Fitting a nanobody to a YcgL domain

How can a binder cover exposed hydrophobic side chains while accommodating the charged and polar groups beside them? That is the problem posed by this site on YcgL domain-containing protein KDI52_06565, from a Xanthomonadales bacterium. Every structure and binding effect here comes from computation, and none has been measured.

Target, possibly one domain of the protein: MICQVYRSDTKEGLYLYLSDNEQIEDLQPELLKLIGKYTHVMELDLNSRSQLAQADIEKVKQSLSENGYYLQFPPDPVKNVLKYT

Starting nanobody: DVQLVESGGGLVNPGGSLRLSCAASGRNVSDYAMGWFRQAPGKEREFVVAINAYGYTIDAVSLEGRFTISRDNAKNTVYLQINSLRPEDTAVYYCASSDGVGGLLGLNPSNYAYWGQGTLVTVSS

The predicted pose of the binder on its target:
């Protein structure tokens, strides 16, 4: 499964994974507003990449199959560490 | 067993404001994507707003920013604030929760596995 990876230039840490048969210009206006300015980063083959965590790969594949895209947001370290410890 | 229960619907005058509530059980709203949809008679279910576990929100462009999602993690409740109500806002409003963990910001009903019963908002003409 091939996807195209874009980085938001306006929201630090936000990445868009886009199905190879989709064009970023054709995304719903809500998504384009969220992403803002963007830069293409890489093409990624999700079946051959061993460096992504297994759970992250499965989330991305599922979203690409269902929606044509996947949004990756930076986690909140305070929420993940302090709120649960 | 995930349950979502909407409340706060009713009859309102044009130009008014209304806050809908979605009380959740069986999961923490802070861990999932939560969304509001609406369905007017004879129309398909329409996306309104969503919030993900990281606090990022997305709203329908056609609604011109009149709809705001928020949540109260202590009450395990999600809210929809509706301002400047118009007759075309008359619909059944549904709360929804994603199946997976909460990084998703879905615009489609198929992105959500769990749905409330809906609450009716009627705006007089």
């Amino acid at each position: 499964m091939i996807c195209q990876v874009y980085r938001s230039d306006t929201k630090e840490g936000l990445y868009l994974y886009l199905s190879d048969n989709e064009q970023i210009e054709d995304l719903q206006p809500e998504l384009l507003k969220l992403i803002g300015k963007y830069t293409h980063v890489m093409e990624l083959d999700l079946n051959s990449r061993s460096q992504l965590a297994q759970a992250d790969i499965e989330k991305v594949k599922q979203s690409l199959s269902e929606n044509g895209y996947y949004l990756q947001f930076p986690p909140d370290p305070v929420k993940n560490v302090l709120k649960y410890t | 067993d995930v349950q979502l229960v909407e409340s706060g619907g009713g009859l309102v005058n044009p130009g008014g404001s209304l806050r809908l509530s979605c009380a959740a059980s069986g999961r923490n709203v802070s861990d999932y994507a939560m969304g509001w949809f609406r369905q007017a008679p004879g129309k398909e279910r329409e996306f309104v707003v969503a919030i993900n576990a990281y606090g990022y929100t997305i709203d329908a462009v056609s609604l011109e920013g009149r709809f705001t999602i928020s949540r109260d993690n202590a009450k395990n409740t999600v809210y929809l604030q509706i301002n400047s109500l118009r007759p075309e806002d008359t619909a059944v409003y549904y709360c929804a929760s994603s199946d997976g963990v909460g990084g998703l910001l879905g615009l489609n009903p198929s992105n959500y596995a769990y749905w409330g019963q809906g609450t009716l908002v009627t705006v007089s003409s």

Numbering is sequential along each chain rather than by antibody convention. Replaced residues always belong to the binder, and the residues they touch belong to the target. Each trial is compared with the baseline, the best design so far.

Problem 1. In the binder's CDR3 loop, L104 grazes target S63 and N67. What does L104F do?

Solution. Expected affinity is about unchanged, so the baseline stays. The ring finds no steady partner, and the salt bridge from binder D59 to target K33 disappears.

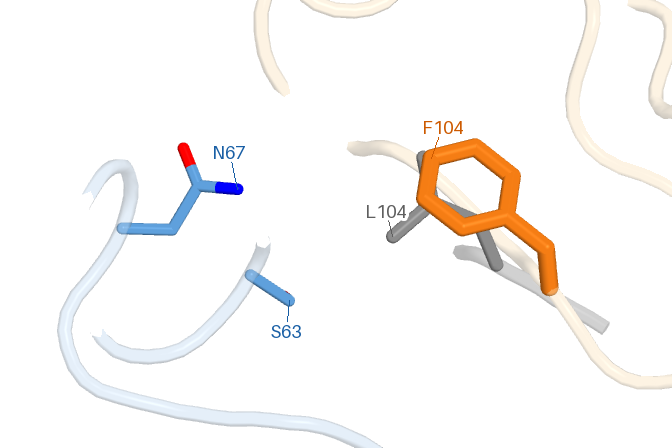
L104F near S63 and N67, with the old side chain gray, the new one orange and target residues blue. Only one of the repeated predictions is pictured each time, with dashes for its possible hydrogen bonds; the description keeps to bonds found in a majority of the models.

Problem 2. In CDR2, Y54 rests against F73 and P75, and Y56 against F73; CDR1's S30 brushes Y84. How do S30G, Y54I and Y56N fare?

Solution. They are computed to be unfavorable, with no reliable binding pose. Removing both rings may leave target F73 poorly covered.

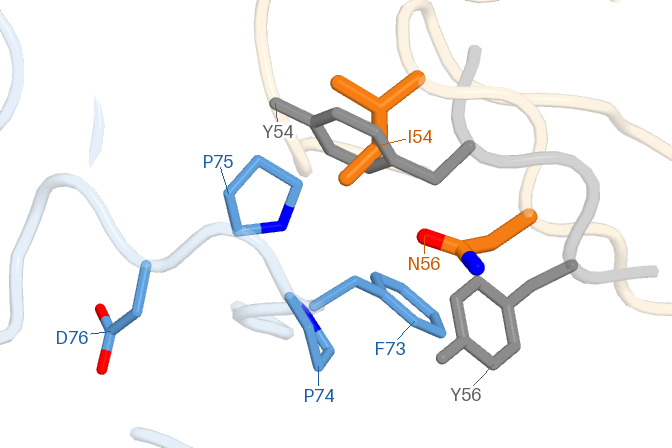
Y54I and Y56N beside target F73, P74, P75 and D76.

Problem 3. CDR3's L107 lies against Q28, E30 and L31, while D31 (CDR1) and G106 (CDR3) lack steady partners. What follows from D31Y, G106F and L107I?

Solution. Affinity is expected to fall, and the binder's placement becomes uncertain. A ring replacing glycine could crowd the loop, though no replacement is isolated.

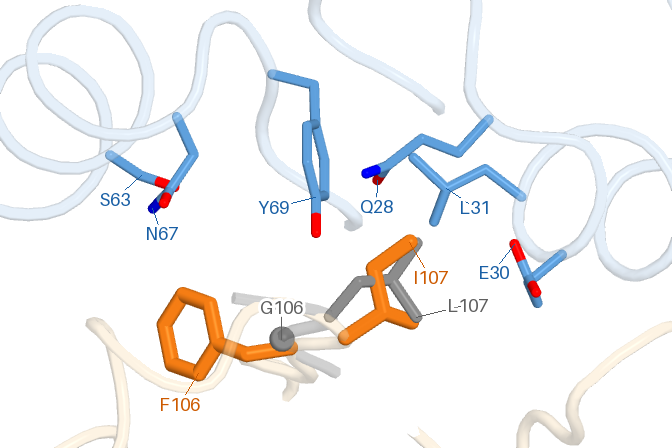
L107I and G106F with target Q28, E30, L31, S63, N67 and Y69.

Problem 4. Y56 and CDR3's L105 both contact F73, and the L105 backbone hydrogen-bonds to Y69. What happens with Y56F and L105I?

Solution. The pair is computed to be unfavorable and yields no dependable pose. Either the missing hydroxyl or the altered branching could be responsible.

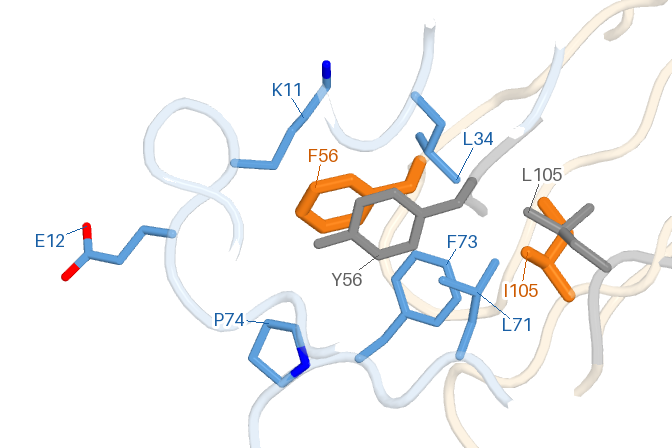
Y56F and L105I with target K11, E12, L34, L71, F73 and P74.

Problem 5. CDR2's A53 has no steady partner, Y54 meets F73 and P75, and CDR3's N111 hydrogen-bonds to N67. What do A53G, Y54L and N111Q do?

Solution. Together they are computed to be roughly neutral and are not kept. L54 only skims F73 and P74, and Q111 skims N67 and Y69. These lighter contacts do not explain the tie.

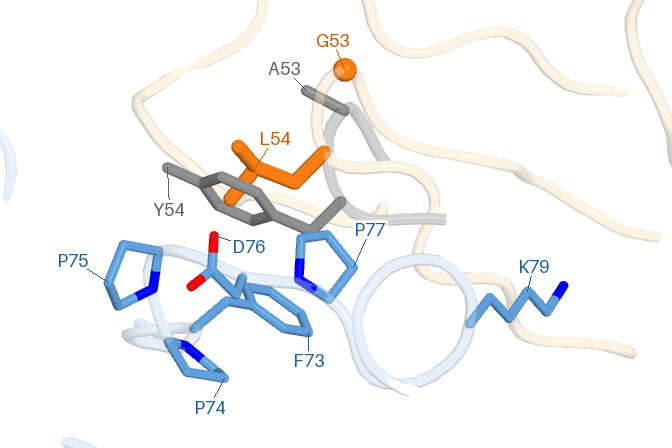
Y54L and A53G near target F73, P74, P75, D76, P77 and K79.

Problem 6. Y54 covers F73 and P75, while CDR3's G103 grazes F73. How do Y54L and G103T fare?

Solution. They are expected to enhance affinity, and both enter the baseline. L54 sits against F73, and T103 lightly touches Y70, L71 and F73, although binder D59 loses its salt bridge. Threonine may fill space or steady the loop, but the credit belongs to the pair.

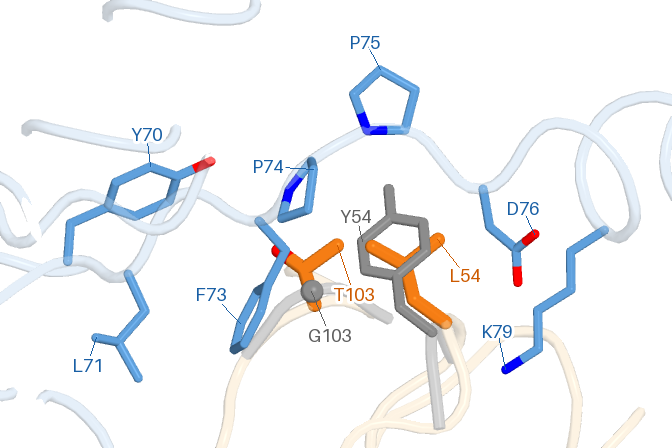
Y54L and G103T with target Y70, L71, F73, P74, P75, D76 and K79.

Problem 7. CDR2's N52 brushes F73. What is the effect of N52D?

Solution. It is expected to reduce affinity sharply, leaving no trustworthy pose. The shape hardly changes, so the likely cost is shielding a negative charge from water beside a hydrophobic ring.

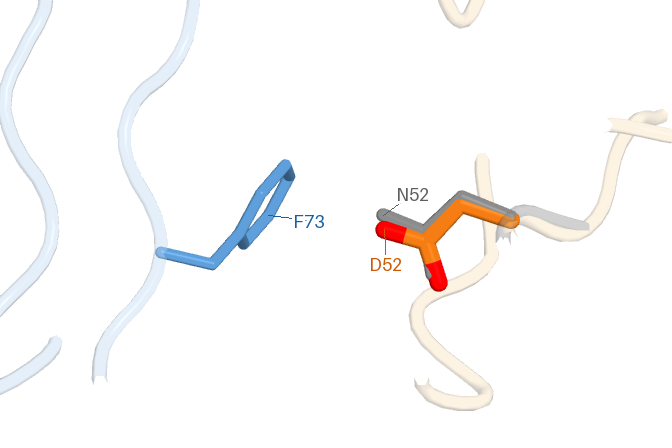
N52D near target F73, laid onto the baseline's pose.

Problem 8. CDR2's D59 now only grazes E30 and K33. What does D59N do?

Solution. The replacement is computed to be unfavorable. N59 stays near E30 but loses touch with K33, suggesting that even a loose attraction between opposite charges helps.

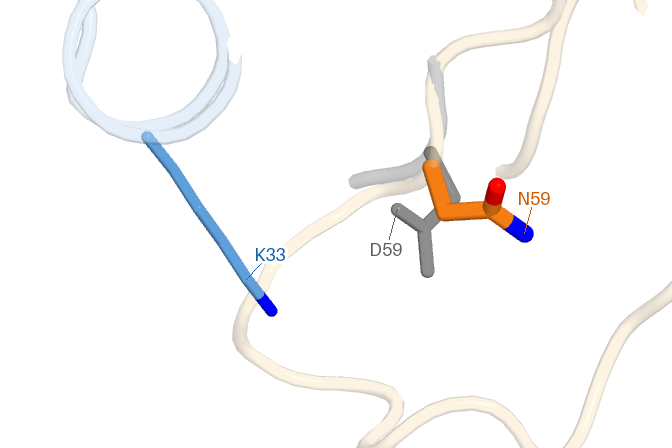
D59N beside target K33.

Problem 9. Y56 meets F73, CDR2's I58 meets E30, L31 and L34, and L105 contacts L71 and F73 while bonding to Y69. What follows from Y56G, I58D and L105I?

Solution. A large drop in affinity is expected, and the binder cannot be placed reliably. Plausibly, glycine strips away packing while aspartate faces leucines and the like-charged target E30.

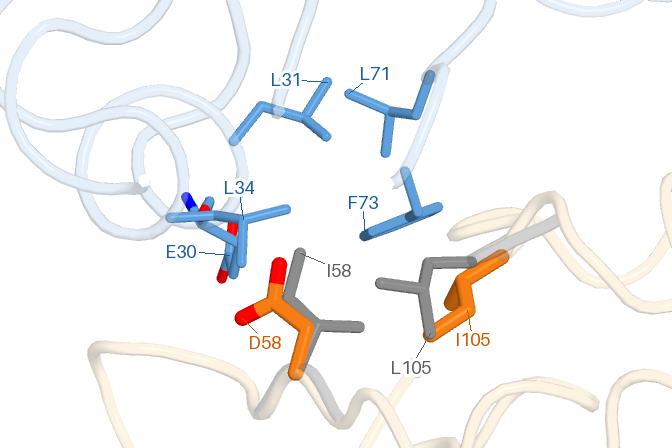
L105I and I58D with target E30, L31, L34, L71 and F73, laid onto the baseline's pose.

Problem 10. D31 has no steady partner, and L107 lies against Q28, E30 and L31. How do D31E and L107R fare?

Solution. They are computed to be strongly unfavorable, with no credible pose. Arginine could in principle pair with target E30, but may be too long and polar for this space.

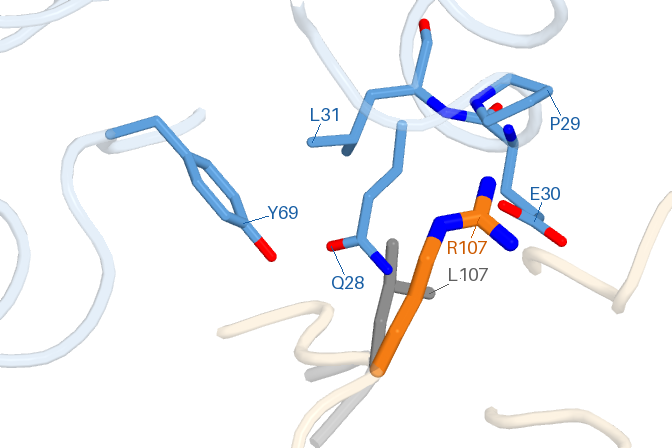
L107R with target Q28, P29, E30, L31 and Y69, laid onto the baseline's pose.

Problem 11. L105 contacts L71 and F73, with its backbone bonded to Y69. What does L105I do alone?

Solution. It is expected to reduce affinity greatly, and the pose becomes unreliable. Isoleucine branches closer to the backbone, which may disturb that hydrogen bond. This replacement could also account for trials 4 and 9.

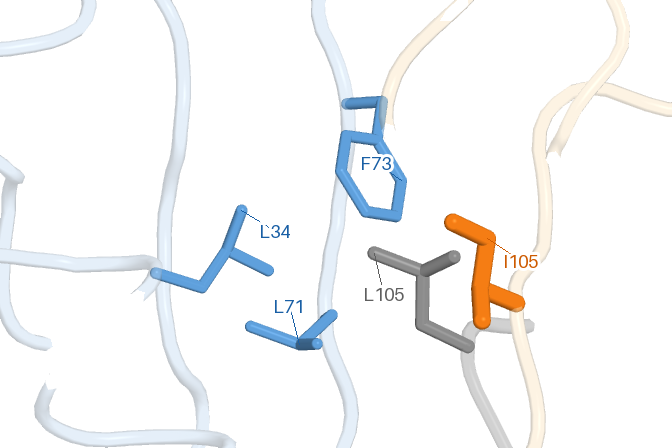
L105I among target L34, L71 and F73.

Problem 12. N52 brushes F73, and CDR3's N108 brushes Q28. What happens with N52D and N108Y?

Solution. The result is computed to be very unfavorable, with no convincing placement. N52D did this alone, so we learn only that tyrosine does not rescue it.

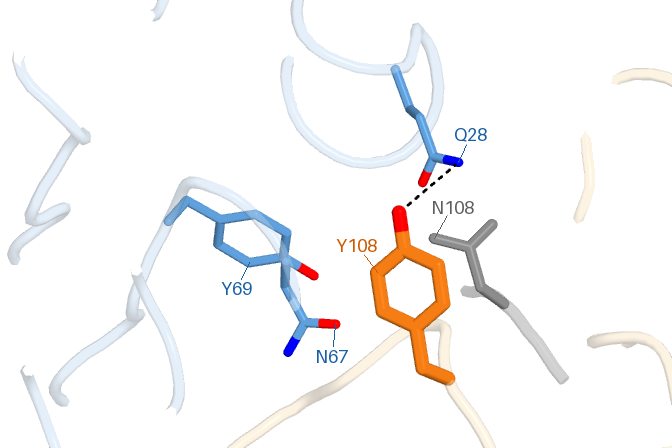
N108Y near target Q28, N67 and Y69.

Problem 13. A53 has no steady partner, L107 meets Q28, E30 and L31, and N111 bonds to N67. What do A53S, L107V and N111Q do?

Solution. The combination is computed to be favorable and becomes the baseline. S53 remains unpartnered, V107 keeps Q28 and E30, and Q111 hydrogen-bonds to both N67 and Y69. Binder F47 now meets E30, and binder L104 meets Y69. A smaller valine and longer glutamine may allow closer seating, though their contributions are not separated.

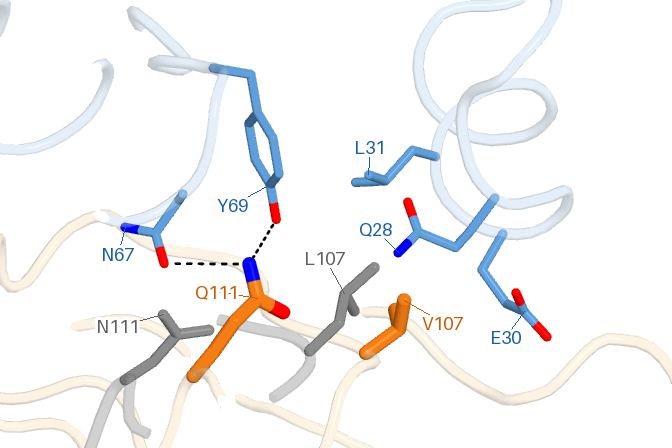
L107V and N111Q with target Q28, E30, L31, N67 and Y69.

Problem 14. L105 contacts L71 and F73 and bonds to Y69; N108 grazes Q28. How do L105F and N108S fare?

Solution. They are expected to reduce affinity. F105 keeps the backbone bond and L71 but trades F73 for L34, while S108 still grazes Q28. Binder D59 regains its salt bridge, yet Q111 loses its bond to N67, perhaps because the larger ring shifts the loop.

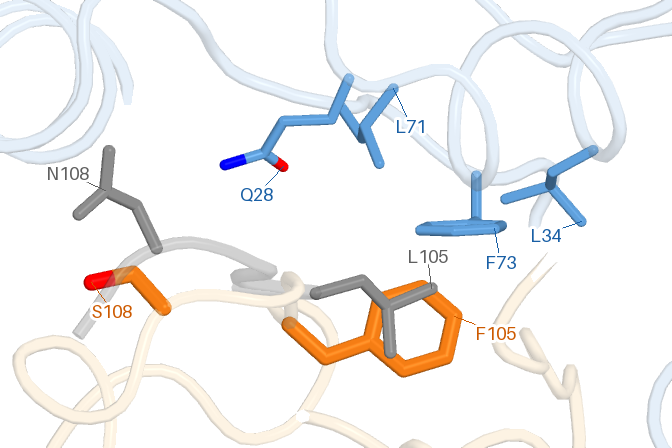
L105F and N108S with target Q28, L34, L71 and F73.

Problem 15. Y56 rests against F73. What is the effect of Y56W?

Solution. Expected affinity hardly moves, and tyrosine stays. Tryptophan reaches K11, L34 and P74 as well as F73, so wider contact need not bring a predicted gain.

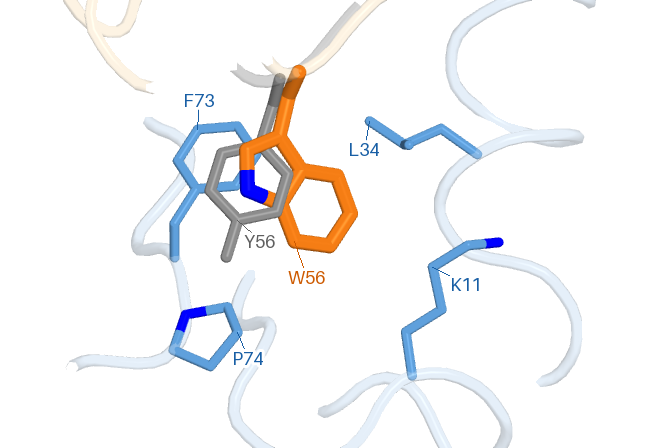
Y56W with target K11, L34, F73 and P74.

Problem 16. L54 and Y56 both contact F73, and G106 skims Y69. What follows from L54Y, Y56D and G106T?

Solution. The set is computed to be highly unfavorable, leaving the pose uncertain. Tyrosine was tolerated at binder position 54 earlier, so the charge at 56 or the lost glycine seems likelier to matter.

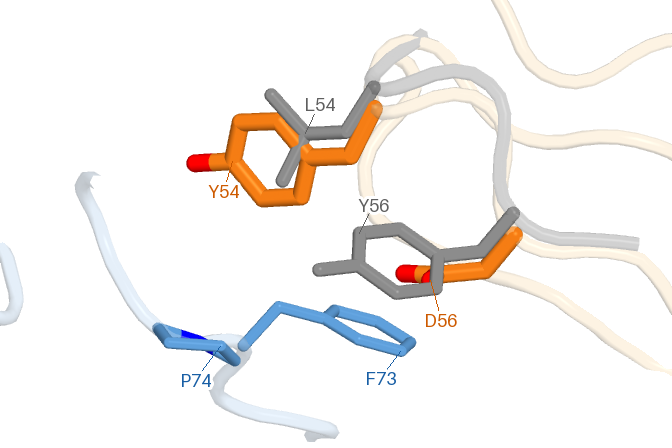
L54Y and Y56D beside target F73 and P74, laid onto the baseline's pose.

Problem 17. L104 now lies against N67 and Y69. What does L104F do on this baseline?

Solution. Here it is expected to enhance affinity, and it is kept. F104 retains both partners, although binder L105 loses its packing against L71 and F73, and I58 loses L31. Unlike in trial 1, the position already touches target Y69, which may give the ring an aromatic partner.

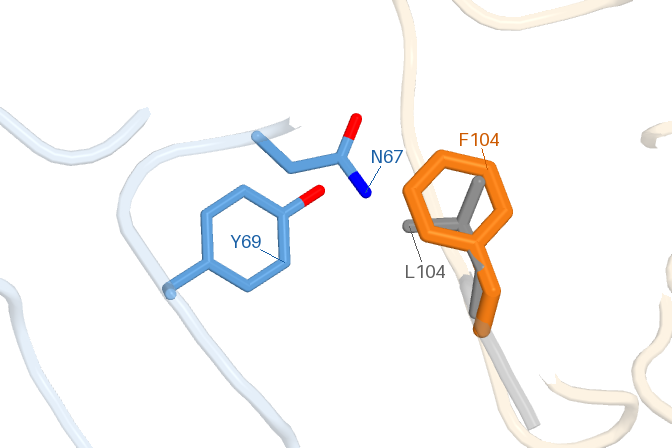
L104F with target N67 and Y69.

Problem 18. T103 now sits against F73, and G106 skims Y69. How do T103A and G106I fare?

Solution. A steep loss of affinity is expected, with no reliable pose. Alanine may give up packing, while isoleucine may obstruct a turn that needs glycine.

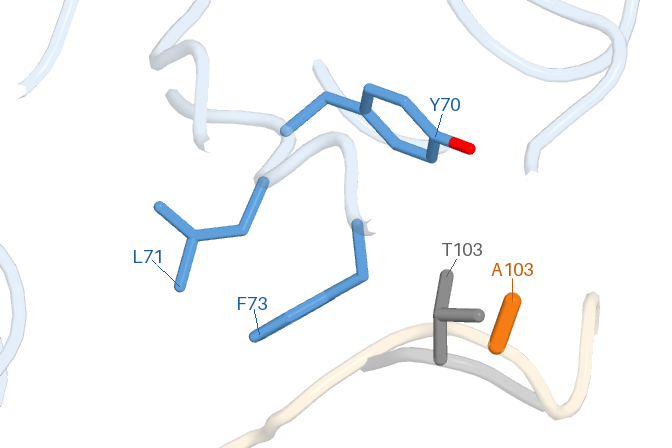
T103A near target Y70, L71 and F73.

The best design comes from trial 17 and is computed to be far more favorable than the start, with a confidently modelled interface. It carries A53S, Y54L, G103T, L104F, L107V and N111Q.

Final nanobody: DVQLVESGGGLVNPGGSLRLSCAASGRNVSDYAMGWFRQAPGKEREFVVAINSLGYTIDAVSLEGRFTISRDNAKNTVYLQINSLRPEDTAVYYCASSDGVGTFLGVNPSQYAYWGQGTLVTVSS

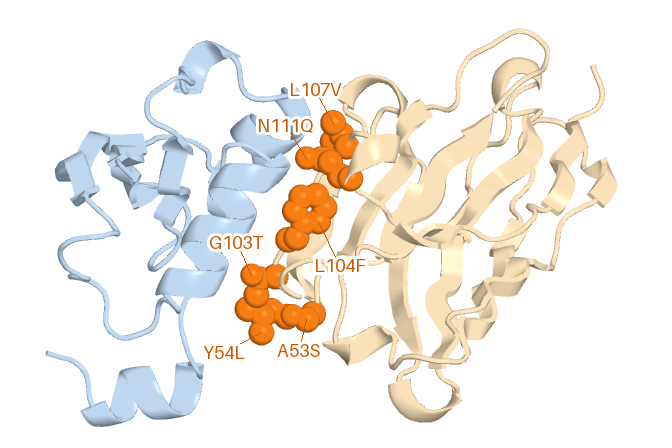
The final complex, with the target pale blue, the binder pale orange and side chains that differ from the start as orange spheres.

The predictions favor covering target F73 with uncharged side chains: binder L54, an aromatic at 56, and T103. Along target N67 and Y69, they favor a ring at binder 104 once the loop is suitably seated, leucine at 105 with its backbone hydrogen bond, and an amide at 111. Around target E30, they favor nonpolar packing from binder F47, I58, V61 and V107, plus the backbone bond from V61. Binder V101 adds packing against target K59 and Y70, and aspartate is preferred to asparagine at binder 59.

The clearest things the predictions argue against are aspartate at binder 52 and isoleucine at 105, each tested alone. Charges at binder 56, 58 or 107, and replacements of G106, also look risky, though they were tried only in combinations.